The target is a LuxR-family two-component transcriptional regulator from Alphaproteobacteria, possibly just one domain of it.

Target sequence: MGQTAYSIILVDDHDVVRQGIKMLLENHGSFDVVAECADGGAGLEKAKQLVPDIILLDISMPDVTGIEILEEVRRWCPETRIAILTGLTSRKLLAQAWENGVDGIFLKTSNSRDLAHELKLVCEGNRRLPPEVAELLDEEKGQEKLTQREAQILFAIARGETNATIARRLGISANTVDNHRSNIMRKLGAHSVAELLALALREGLLDSAKQT

Starting minibinder: SESIDRAAEEIRENHPEFAEQPPGAAEKLVRYAVDGDIESILELLKGSDLTWFEALELMAFLVEVLEENGFEPTPEQIRALLRVFVPYYEYRRQ

The two are predicted to dock like this:
Amino acid sequence: MGQTAYSIILVDDHDVVRQGIKMLLENHGSFDVVAECADGGAGLEKAKQLVPDIILLDISMPDVTGIEILEEVRRWCPETRIAILTGLTSRKLLAQAWENGVDGIFLKTSNSRDLAHELKLVCEGNRRLPPEVAELLDEEKGQEKLTQREAQILFAIARGETNATIARRLGISANTVDNHRSNIMRKLGAHSVAELLALALREGLLDSAKQT
Amino acid sequence: SESIDRAAEEIRENHPEFAEQPPGAAEKLVRYAVDGDIESILELLKGSDLTWFEALELMAFLVEVLEENGFEPTPEQIRALLRVFVPYYEYRRQ
């Protein structure tokens, strides 16, 4: 059924993983892998040249600058479907990709989905957001909701201030500081101050521009 | 051998989700790969809780680790190791 096969470009910098995905897709029989690319720029150039039905992109690759490749593919190849297959759990990057209108987001860690079948649904015009990805996006919205007081205390923790110093400077009780710290720890999923600070840096919560 | 032990340790460090089910799984995986015993690799994977994609990642890492530890798999050996993924994918999707 050559005319029922969807043309697909695979973009993933891990050669062996890409070979496995190709084997899976070709064994399924609905896909013709027309190009394989190790970086997003090559993927874009091949998409412009070949105008595939779908591009499968790992947005965690070192040379991908966030959502810029997605925007370029959409601009130059408006009929090409865009699906993300990624092992990273950066909720912010996934939310950005979804808001940019990608046609599907899939996790390399998911066991519950037949990837080839899901990609076929995307090619048929169905936008796919598996429940496990949807849950991650909902948690990202929750993390953006540190209160202004919680953000102030997070910055103070990052500066190395003690609870007593924070309490004195903010004009609140030490117990109130403790409650805020517990809420921050819970909201970020941290079990230690070191973990808290690492997570806060990764999520961009220590951006001083937001303090004002 | 010491090369097998080093490769197995790398697998335990980077794929604990596999290496802890059952004990010794990492050593078996490396030994079967060195011996070209593809059927035993498939049965080892079937005994795990890995998703099909985790199995693909594990097999990709196994190839990398074998190369790094001096086993020098040929392109044909690499393809044989990766082909385990296809029957495992079919097993998991049912």
């Amino acid at each position: 059924m050559g005319q029922t096969a969807y043309s697909i470009i695979l973009v993933d910098d891990h050669d062996v993983v890409r070979q496995g995905i190709k084997m899976l897709l070709e064994n399924h029989g609905s896909f013709d892998v027309v190009a394989e690319c190790a970086d997003g720029g090559a993927g874009l150039e091949k998409a412009k040249q070949l105008v595939p039905d779908i591009i499968l992109l790992d947005i965690s690759m070192p040379d991908v600058t966030g959502i810029e490749i997605l925007e370029e593919v959409r601009r130059w190849c408006p009929e090409t479907r865009i699906a993300i297959l990624t092992g990273l759990t950066s909720r912010k990057l996934l939310a950005q990709a979804w808001e940019n209108g990608v046609d599907g987001i899939f996790l390399k860690t998911s066991n519950s989905r037949d990837l080839a079948h899901e990609l076929k649904l995307v090619c048929e015009g169905n936008r796919r957001l598996p429940p496990e990805v949807a849950e991650l996006l909902d948690e990202e919205k929750g993390q953006e909701k540190l209160t202004q007081r919680e953000a102030q205390i997070l910055f103070a923790i990052a500066r190395g201030e003690t609870n007593a110093t924070i309490a004195r400077r903010l004009g609140i009780s030490a117990n109130t500081v403790d409650n805020h710290r517990s809420n921050i720890m819970r909201k970020l999923g941290a079990h230690s101050v070191a973990e808290l600070l690492a997570l806060a840096l990764r999520e961009g919560l220590l951006d001083s521009a937001k303090q004002t | 051998s010491e090369s097998i032990d080093r490769a197995a340790e790398e697998i335990r460090e980077n794929h604990p989700e596999f290496a802890e089910q059952p004990p010794g799984a990492a050593e078996k995986l490396v030994r079967y790969a060195v011996d070209g015993d593809i059927e035993s690799i498939l049965e080892l994977l079937k005994g795990s809780d890995l998703t099909w994609f985790e199995a693909l990642e594990l097999m990709a890492f196994l190839v990398e680790v074998l190369e790094e530890n001096g086993f020098e798999p040929t392109p044909e050996q690499i393809r044989a190791l990766l082909r385990v993924f296809v029957p495992y994918y079919e097993y998991r999707r049912q």

All structures and changes in binding described here are computed predictions, not measurements.

The first candidate combines p.Glu67Arg and p.Arg93Leu, and the calculation strongly favors it. On the binder's sixth helix, Leu93 still lies against target Asp114 but gives up the salt bridge that arginine made. Position 67, on the fifth helix, has no stable target contact before or after. Binder Leu56 and Val63 gain contacts with target Ile21 and Val16, respectively, so better hydrophobic seating may outweigh the lost charge pair. Neither swap can be credited alone, and both enter the parent sequence.

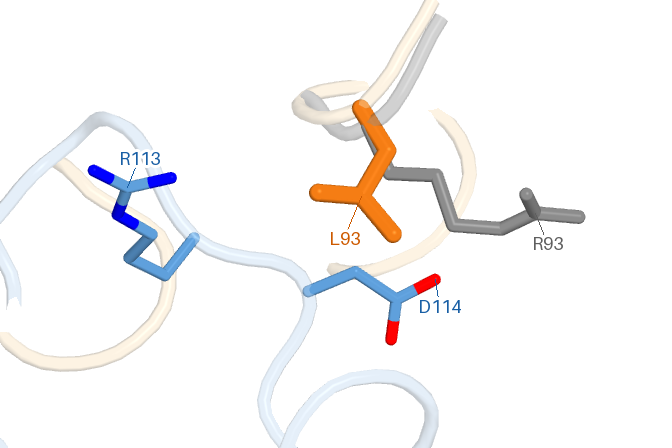
The p.Arg93Leu swap beside target Arg113 and Asp114, with the old side chain gray, the new one orange and target residues blue. Only one of the repeated predictions is pictured each time, with dashes for its possible hydrogen bonds; the description keeps to bonds found in a majority of the models.

With p.Leu82Ala and p.Tyr89Phe, both on the sixth helix, the binder underperforms badly in silico. Alanine keeps leucine's contacts with target Gln19 and Met23 but no longer reaches Val16. Tyr89 packs against target Leu24 and hydrogen-bonds to Asp114 and the Leu115 backbone, whereas phenylalanine, lacking the hydroxyl, holds no lasting contact. Either loss could be costly.

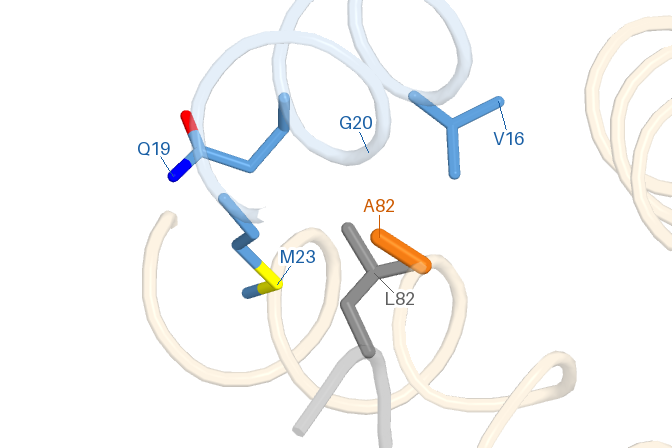
The p.Leu82Ala swap with target Val16, Gln19, Gly20 and Met23.

The pair p.Val63Leu and p.Tyr89Ser is disfavored by the calculation. Binder position 63 touches target Val16 with either side chain. Ser89 has a hydroxyl but is probably too short to place it where tyrosine does: the hydrogen bonds disappear, the binder shifts, and the serine sits against target His28.

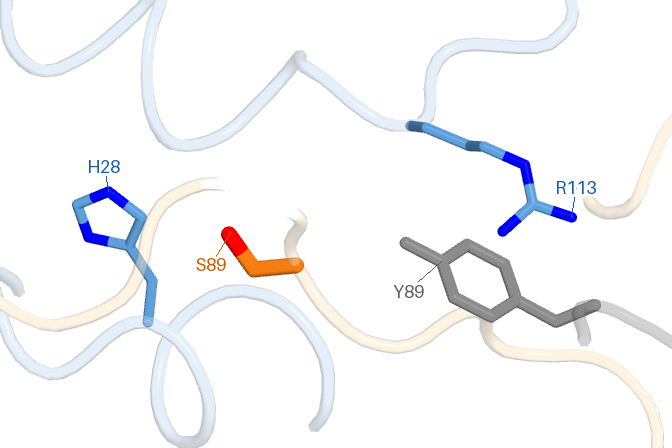
The p.Tyr89Ser swap with target His28 and Arg113, the old binder overlaid on the new pose.

On its own, p.Phe53Tyr performs about as well as the parent sequence in silico. Both rings, on the binder's fifth helix, rest against target Val17 and Lys108. The added hydroxyl seems to be tolerated without earning anything, and Phe53 stays.

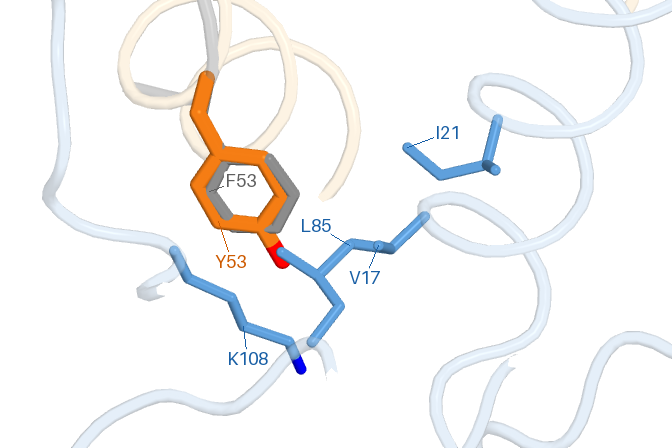
The p.Phe53Tyr swap with target Val17, Ile21, Leu85 and Lys108.

Another single swap, p.Ile78Tyr, is heavily disfavored by the calculation. Ile78, on the binder's sixth helix, only grazes target Val16 and Gln19, while tyrosine packs against Gln19 and hydrogen-bonds to it. Elsewhere, binder Leu56 loses target Ile21, and binder Trp52 moves its hydrogen bond from the backbone of target Arg113 to that of Ser110. The bulky ring may gain its local bond at the expense of the wider fit.

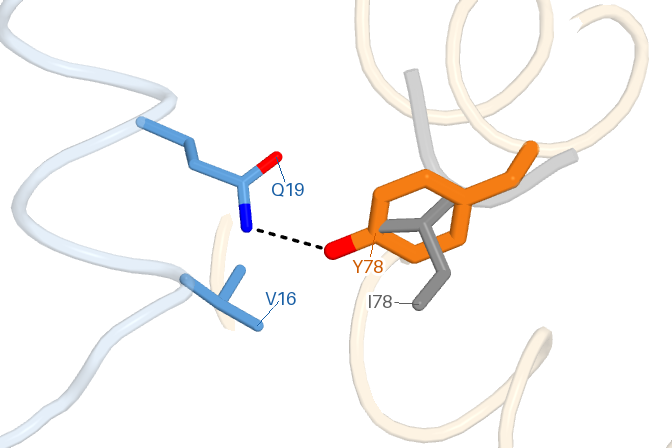
The p.Ile78Tyr swap with target Val16 and Gln19.

The candidate carrying p.Thr51Ser underperforms in silico. Thr51, in the loop before the binder's fifth helix, packs against target Asn111, and serine replaces that packing with a hydrogen bond from its backbone. Threonine's methyl group may supply a fit or a local rigidity that the new bond cannot make up for.

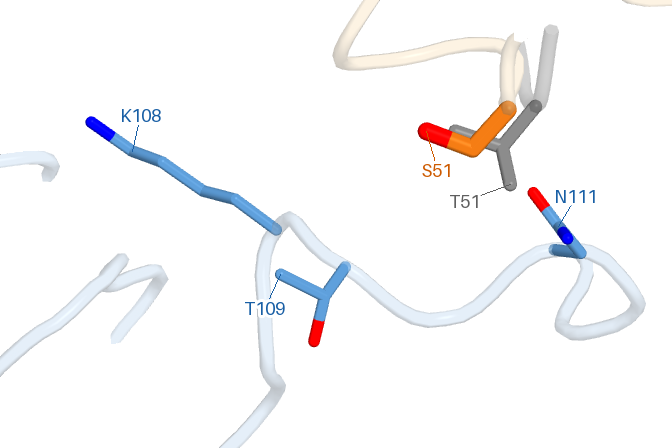
The p.Thr51Ser swap with target Lys108, Thr109 and Asn111.

Combining p.Phe53Tyr with p.Arg79Glu gives a candidate that the calculation disfavors. Tyr53 now hydrogen-bonds to target Lys108. On the sixth helix, Arg79 only brushes target Gln19 and Met23, and glutamate settles against Met23, while binder Leu56 loses target Gly20. Since the tyrosine alone is neutral in this parent sequence, suspicion falls on the charge reversal or on the combination.

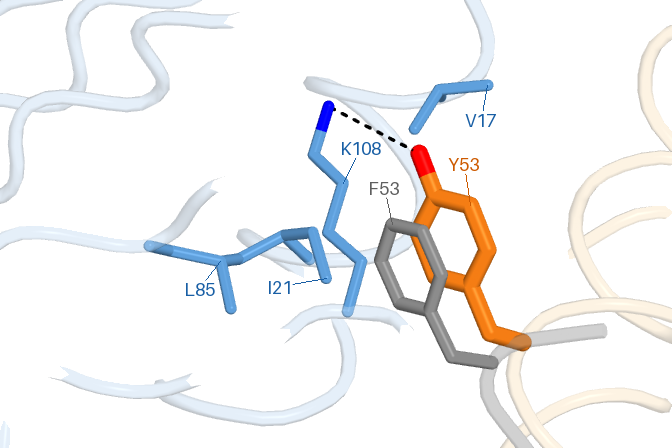
The p.Phe53Tyr swap with target Val17, Ile21, Leu85 and Lys108.

The one-carbon shortening p.Glu64Asp outperforms the parent sequence in silico. Glu64, on the binder's fifth helix, has no persistent partner, but aspartate packs against target His14 and hydrogen-bonds to it. Binder Ala60 also reaches His14, and binder Arg67 forms a salt bridge with target Asp15. The shorter, less flexible side chain plausibly holds its carboxylate at a better distance from the histidine. Asp64 is carried forward.

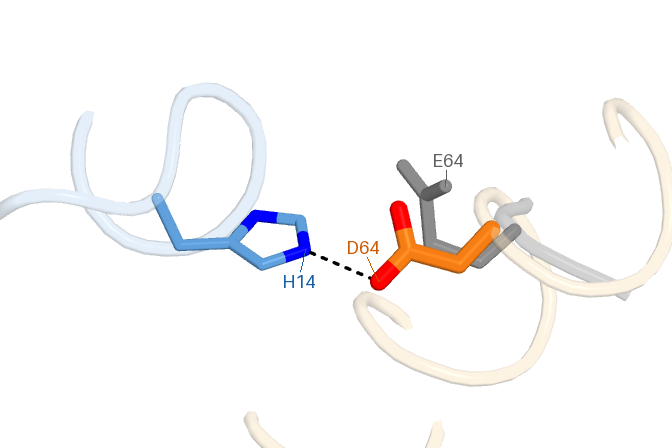
The p.Glu64Asp swap with target His14.

Next come p.Phe53Leu and p.Ile78Val, which the calculation disfavors by a wide margin. Leu53 keeps the ring's contacts with target Leu85 and Lys108, and Val78 stays at the fringe of target Val16 and Gln19. However, binder Leu56 loses target Ile21 and binder Leu82 loses target Val16. Shrinking both side chains may loosen the hydrophobic interface, though their shares cannot be separated.

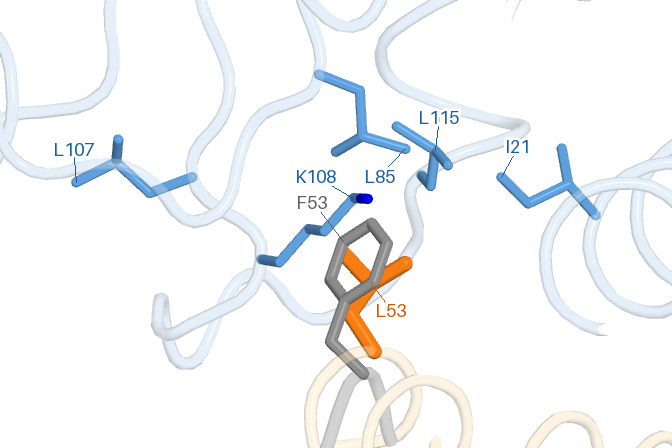
The p.Phe53Leu swap with target Ile21, Leu85, Leu107, Lys108 and Leu115.

The neighboring swaps p.Phe85Met and p.Val86Ile are favored by the calculation. Binder Phe85 lies on target Gly20 and Leu24, and methionine gives up those contacts. Ile86, one carbon larger than valine, adds target Leu24 to its contacts with Met23 and Asn27. Binder Thr51 also gains packing on target Thr109 and Ser110 and a hydrogen bond to the Lys108 backbone. Binder Trp52 loses its bond to target Arg113, which suggests that bond is dispensable. The sixth helix may sit better with its bulk redistributed, and both swaps join the parent sequence.

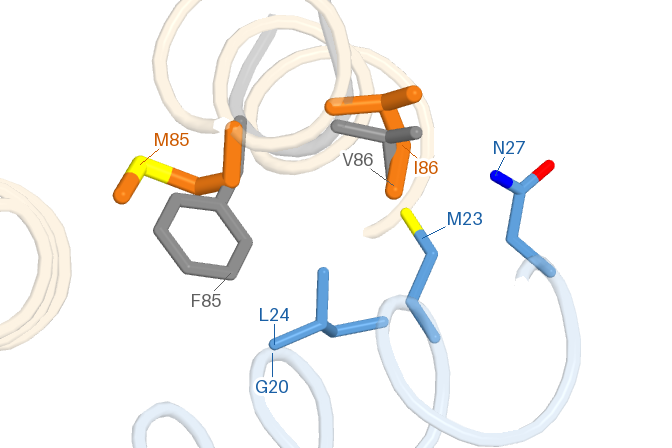
The p.Val86Ile and p.Phe85Met swaps with target Gly20, Met23, Leu24 and Asn27.

A candidate with p.Phe53Tyr and p.Glu90Asp underperforms severely in silico. In this parent sequence, Phe53 nestles among target Ile21, Leu85, Lys108 and Leu115. Tyrosine hydrogen-bonds to Lys108 and touches Val17 but leaves the isoleucine and both leucines. Asp90 just skims target Leu24, where glutamate had no regular contact. The hydroxyl may suit this hydrophobic site poorly in the current pose, but the aspartate could also contribute.

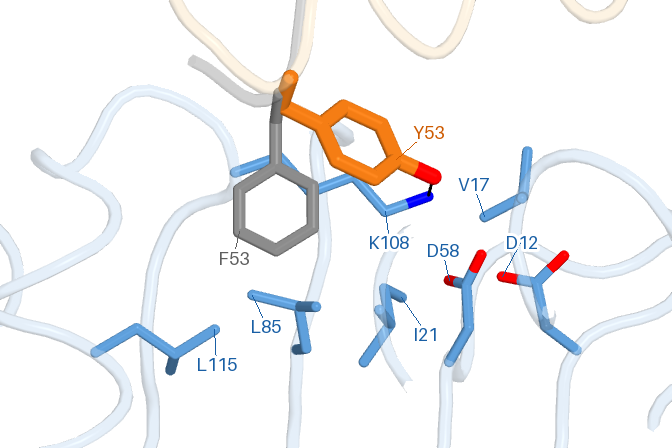
The p.Phe53Tyr swap with target Asp12, Val17, Ile21, Asp58, Leu85, Lys108 and Leu115.

The calculation sharply disfavors p.Leu56Ala with p.Arg92Phe. In the parent sequence, Leu56 covers target Val17 and Gly20, and Arg92 leans on target Asn111. This candidate cannot be placed reliably, so its contacts are unknown. Glycine leaves an exposed patch of helix that leucine can cover and alanine probably cannot, although the phenylalanine may share the blame.

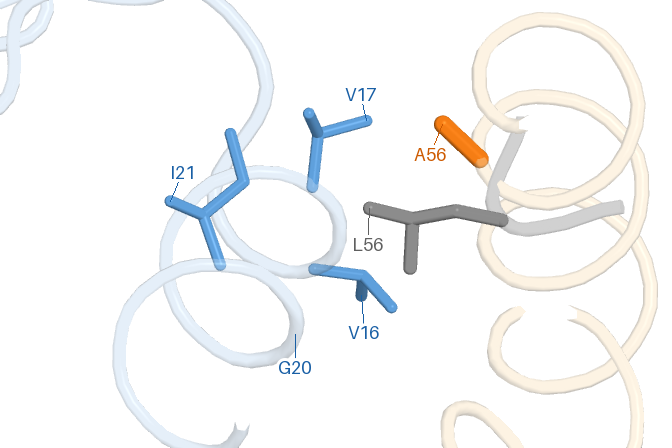
The p.Leu56Ala swap with target Val16, Val17, Gly20 and Ile21, the variant overlaid on the earlier design's pose.

Together, p.Pro22Gln and p.Phe53Tyr greatly underperform in silico. Binder position 22 is in a loop and engages the target with neither residue, so any effect there is probably indirect. Tyr53 keeps target Leu85 and Lys108 but again loses Ile21 and Leu115, and binder Thr51 lets go of target Lys108, Thr109 and Ser110. The repeat casts doubt on tyrosine in this parent sequence without isolating it.

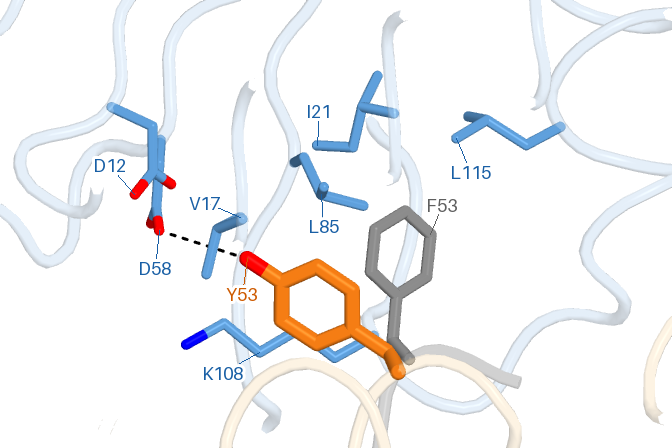
The p.Phe53Tyr swap with target Asp12, Val17, Ile21, Asp58, Leu85, Lys108 and Leu115.

The pairing of p.Arg79Ile and p.Ile86Val is strongly disfavored by the calculation. Ile79 remains as marginal to target Gln19 and Met23 as arginine was. Val86 retains target Met23 but loses Leu24 and Asn27, and binder Trp52 loses target Ile21. This fits a need for isoleucine's extra reach, though a role for Arg79 cannot be excluded.

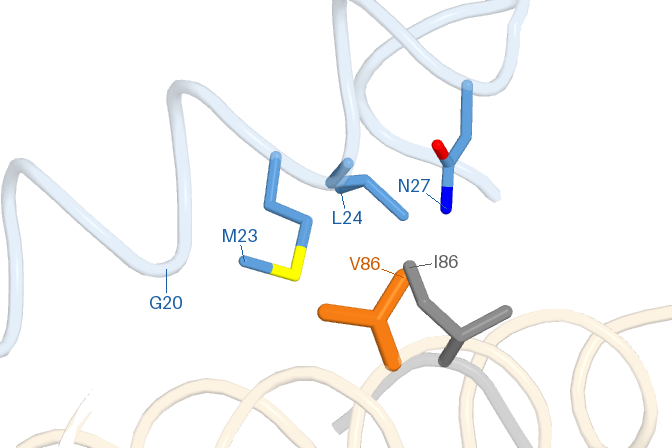
The p.Ile86Val swap with target Gly20, Met23, Leu24 and Asn27.

Enlarging two side chains with p.Leu82Tyr and p.Tyr89Trp is also heavily disfavored by the calculation, and no dependable binding pose emerges. In the parent sequence, Leu82 fits among target Val16, Gln19, Gly20 and Met23, while Tyr89 hydrogen-bonds to target Asp114 and the backbone of Leu115 and Ala116. The bigger rings may crowd these sites, and tryptophan has no hydroxyl to offer.

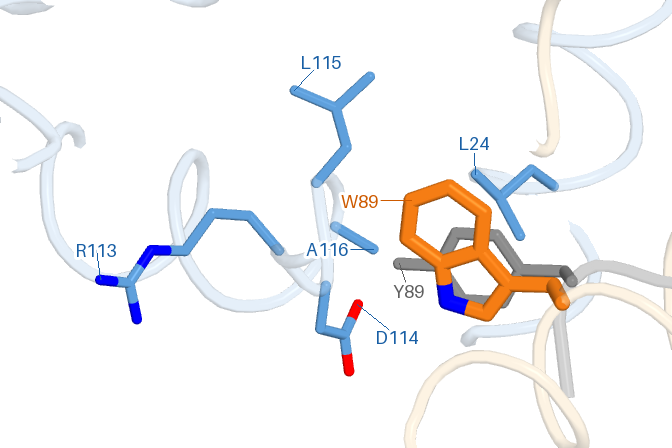
The p.Tyr89Trp swap with target Leu24, Arg113, Asp114, Leu115 and Ala116.

With p.Ile86Leu and p.Tyr89Met, the candidate falls far behind the parent sequence in silico. Leu86 matches isoleucine in size but branches differently, and it keeps only target Met23. Met89 preserves neither tyrosine's packing nor its hydrogen bonds. Hydrophobicity alone appears insufficient for this pair of positions.

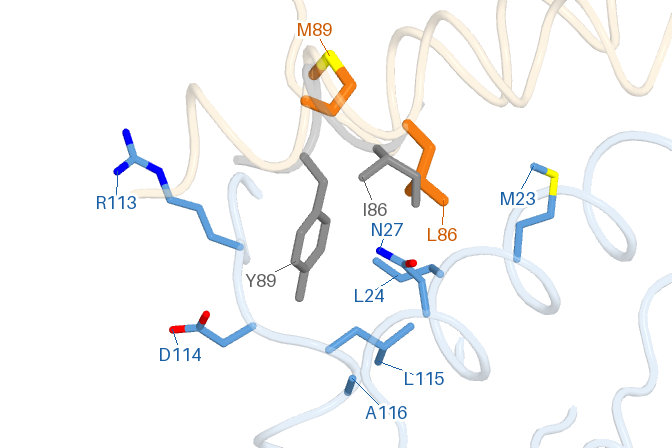
The p.Tyr89Met and p.Ile86Leu swaps with target Met23, Leu24, Asn27, Arg113, Asp114, Leu115 and Ala116.

The best design carries p.Glu64Asp, p.Glu67Arg, p.Phe85Met, p.Val86Ile and p.Arg93Leu. It far outperforms the starting minibinder in silico, and its interface is modelled with confidence.

Final sequence: SESIDRAAEEIRENHPEFAEQPPGAAEKLVRYAVDGDIESILELLKGSDLTWFEALELMAFLVDVLRENGFEPTPEQIRALLRVMIPYYEYRLQ

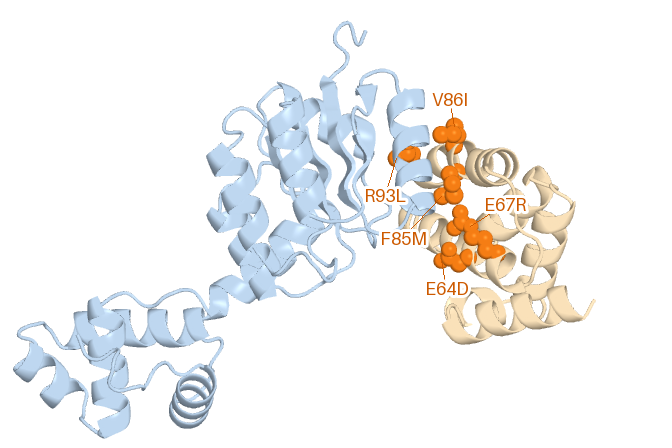
The final complex, with the target pale blue, the binder pale orange and side chains that differ from the start as orange spheres.

The predictions favor a binder that covers the target helix from Val16 to Asn27 with closely fitted hydrophobic side chains: Trp52 and Phe53 beside target Ile21, leucines at 56 and 82 over target Gly20, and Ile86 across target Met23, Leu24 and Asn27. Around that core, they favor binder Thr51 against the target's Lys108–Asn111 loop, a short acid at 64 for target His14, and Tyr89 bonding to target Asp114 and the adjoining backbone. Binder Arg67 and Glu57 add salt bridges to target Asp15 and Lys108, respectively, though neither is tested alone.

The clearest things to avoid are tyrosine at binder position 78 and serine at 51, each disfavored as a single swap. Every candidate that replaces Tyr89, Leu82, Leu56, Ile86 or Arg79 also underperforms, but always with a second swap present, and tyrosine at 53 is neutral at best. In these predictions, a new hydrogen bond is a poor trade when hydrophobic packing is lost along with it.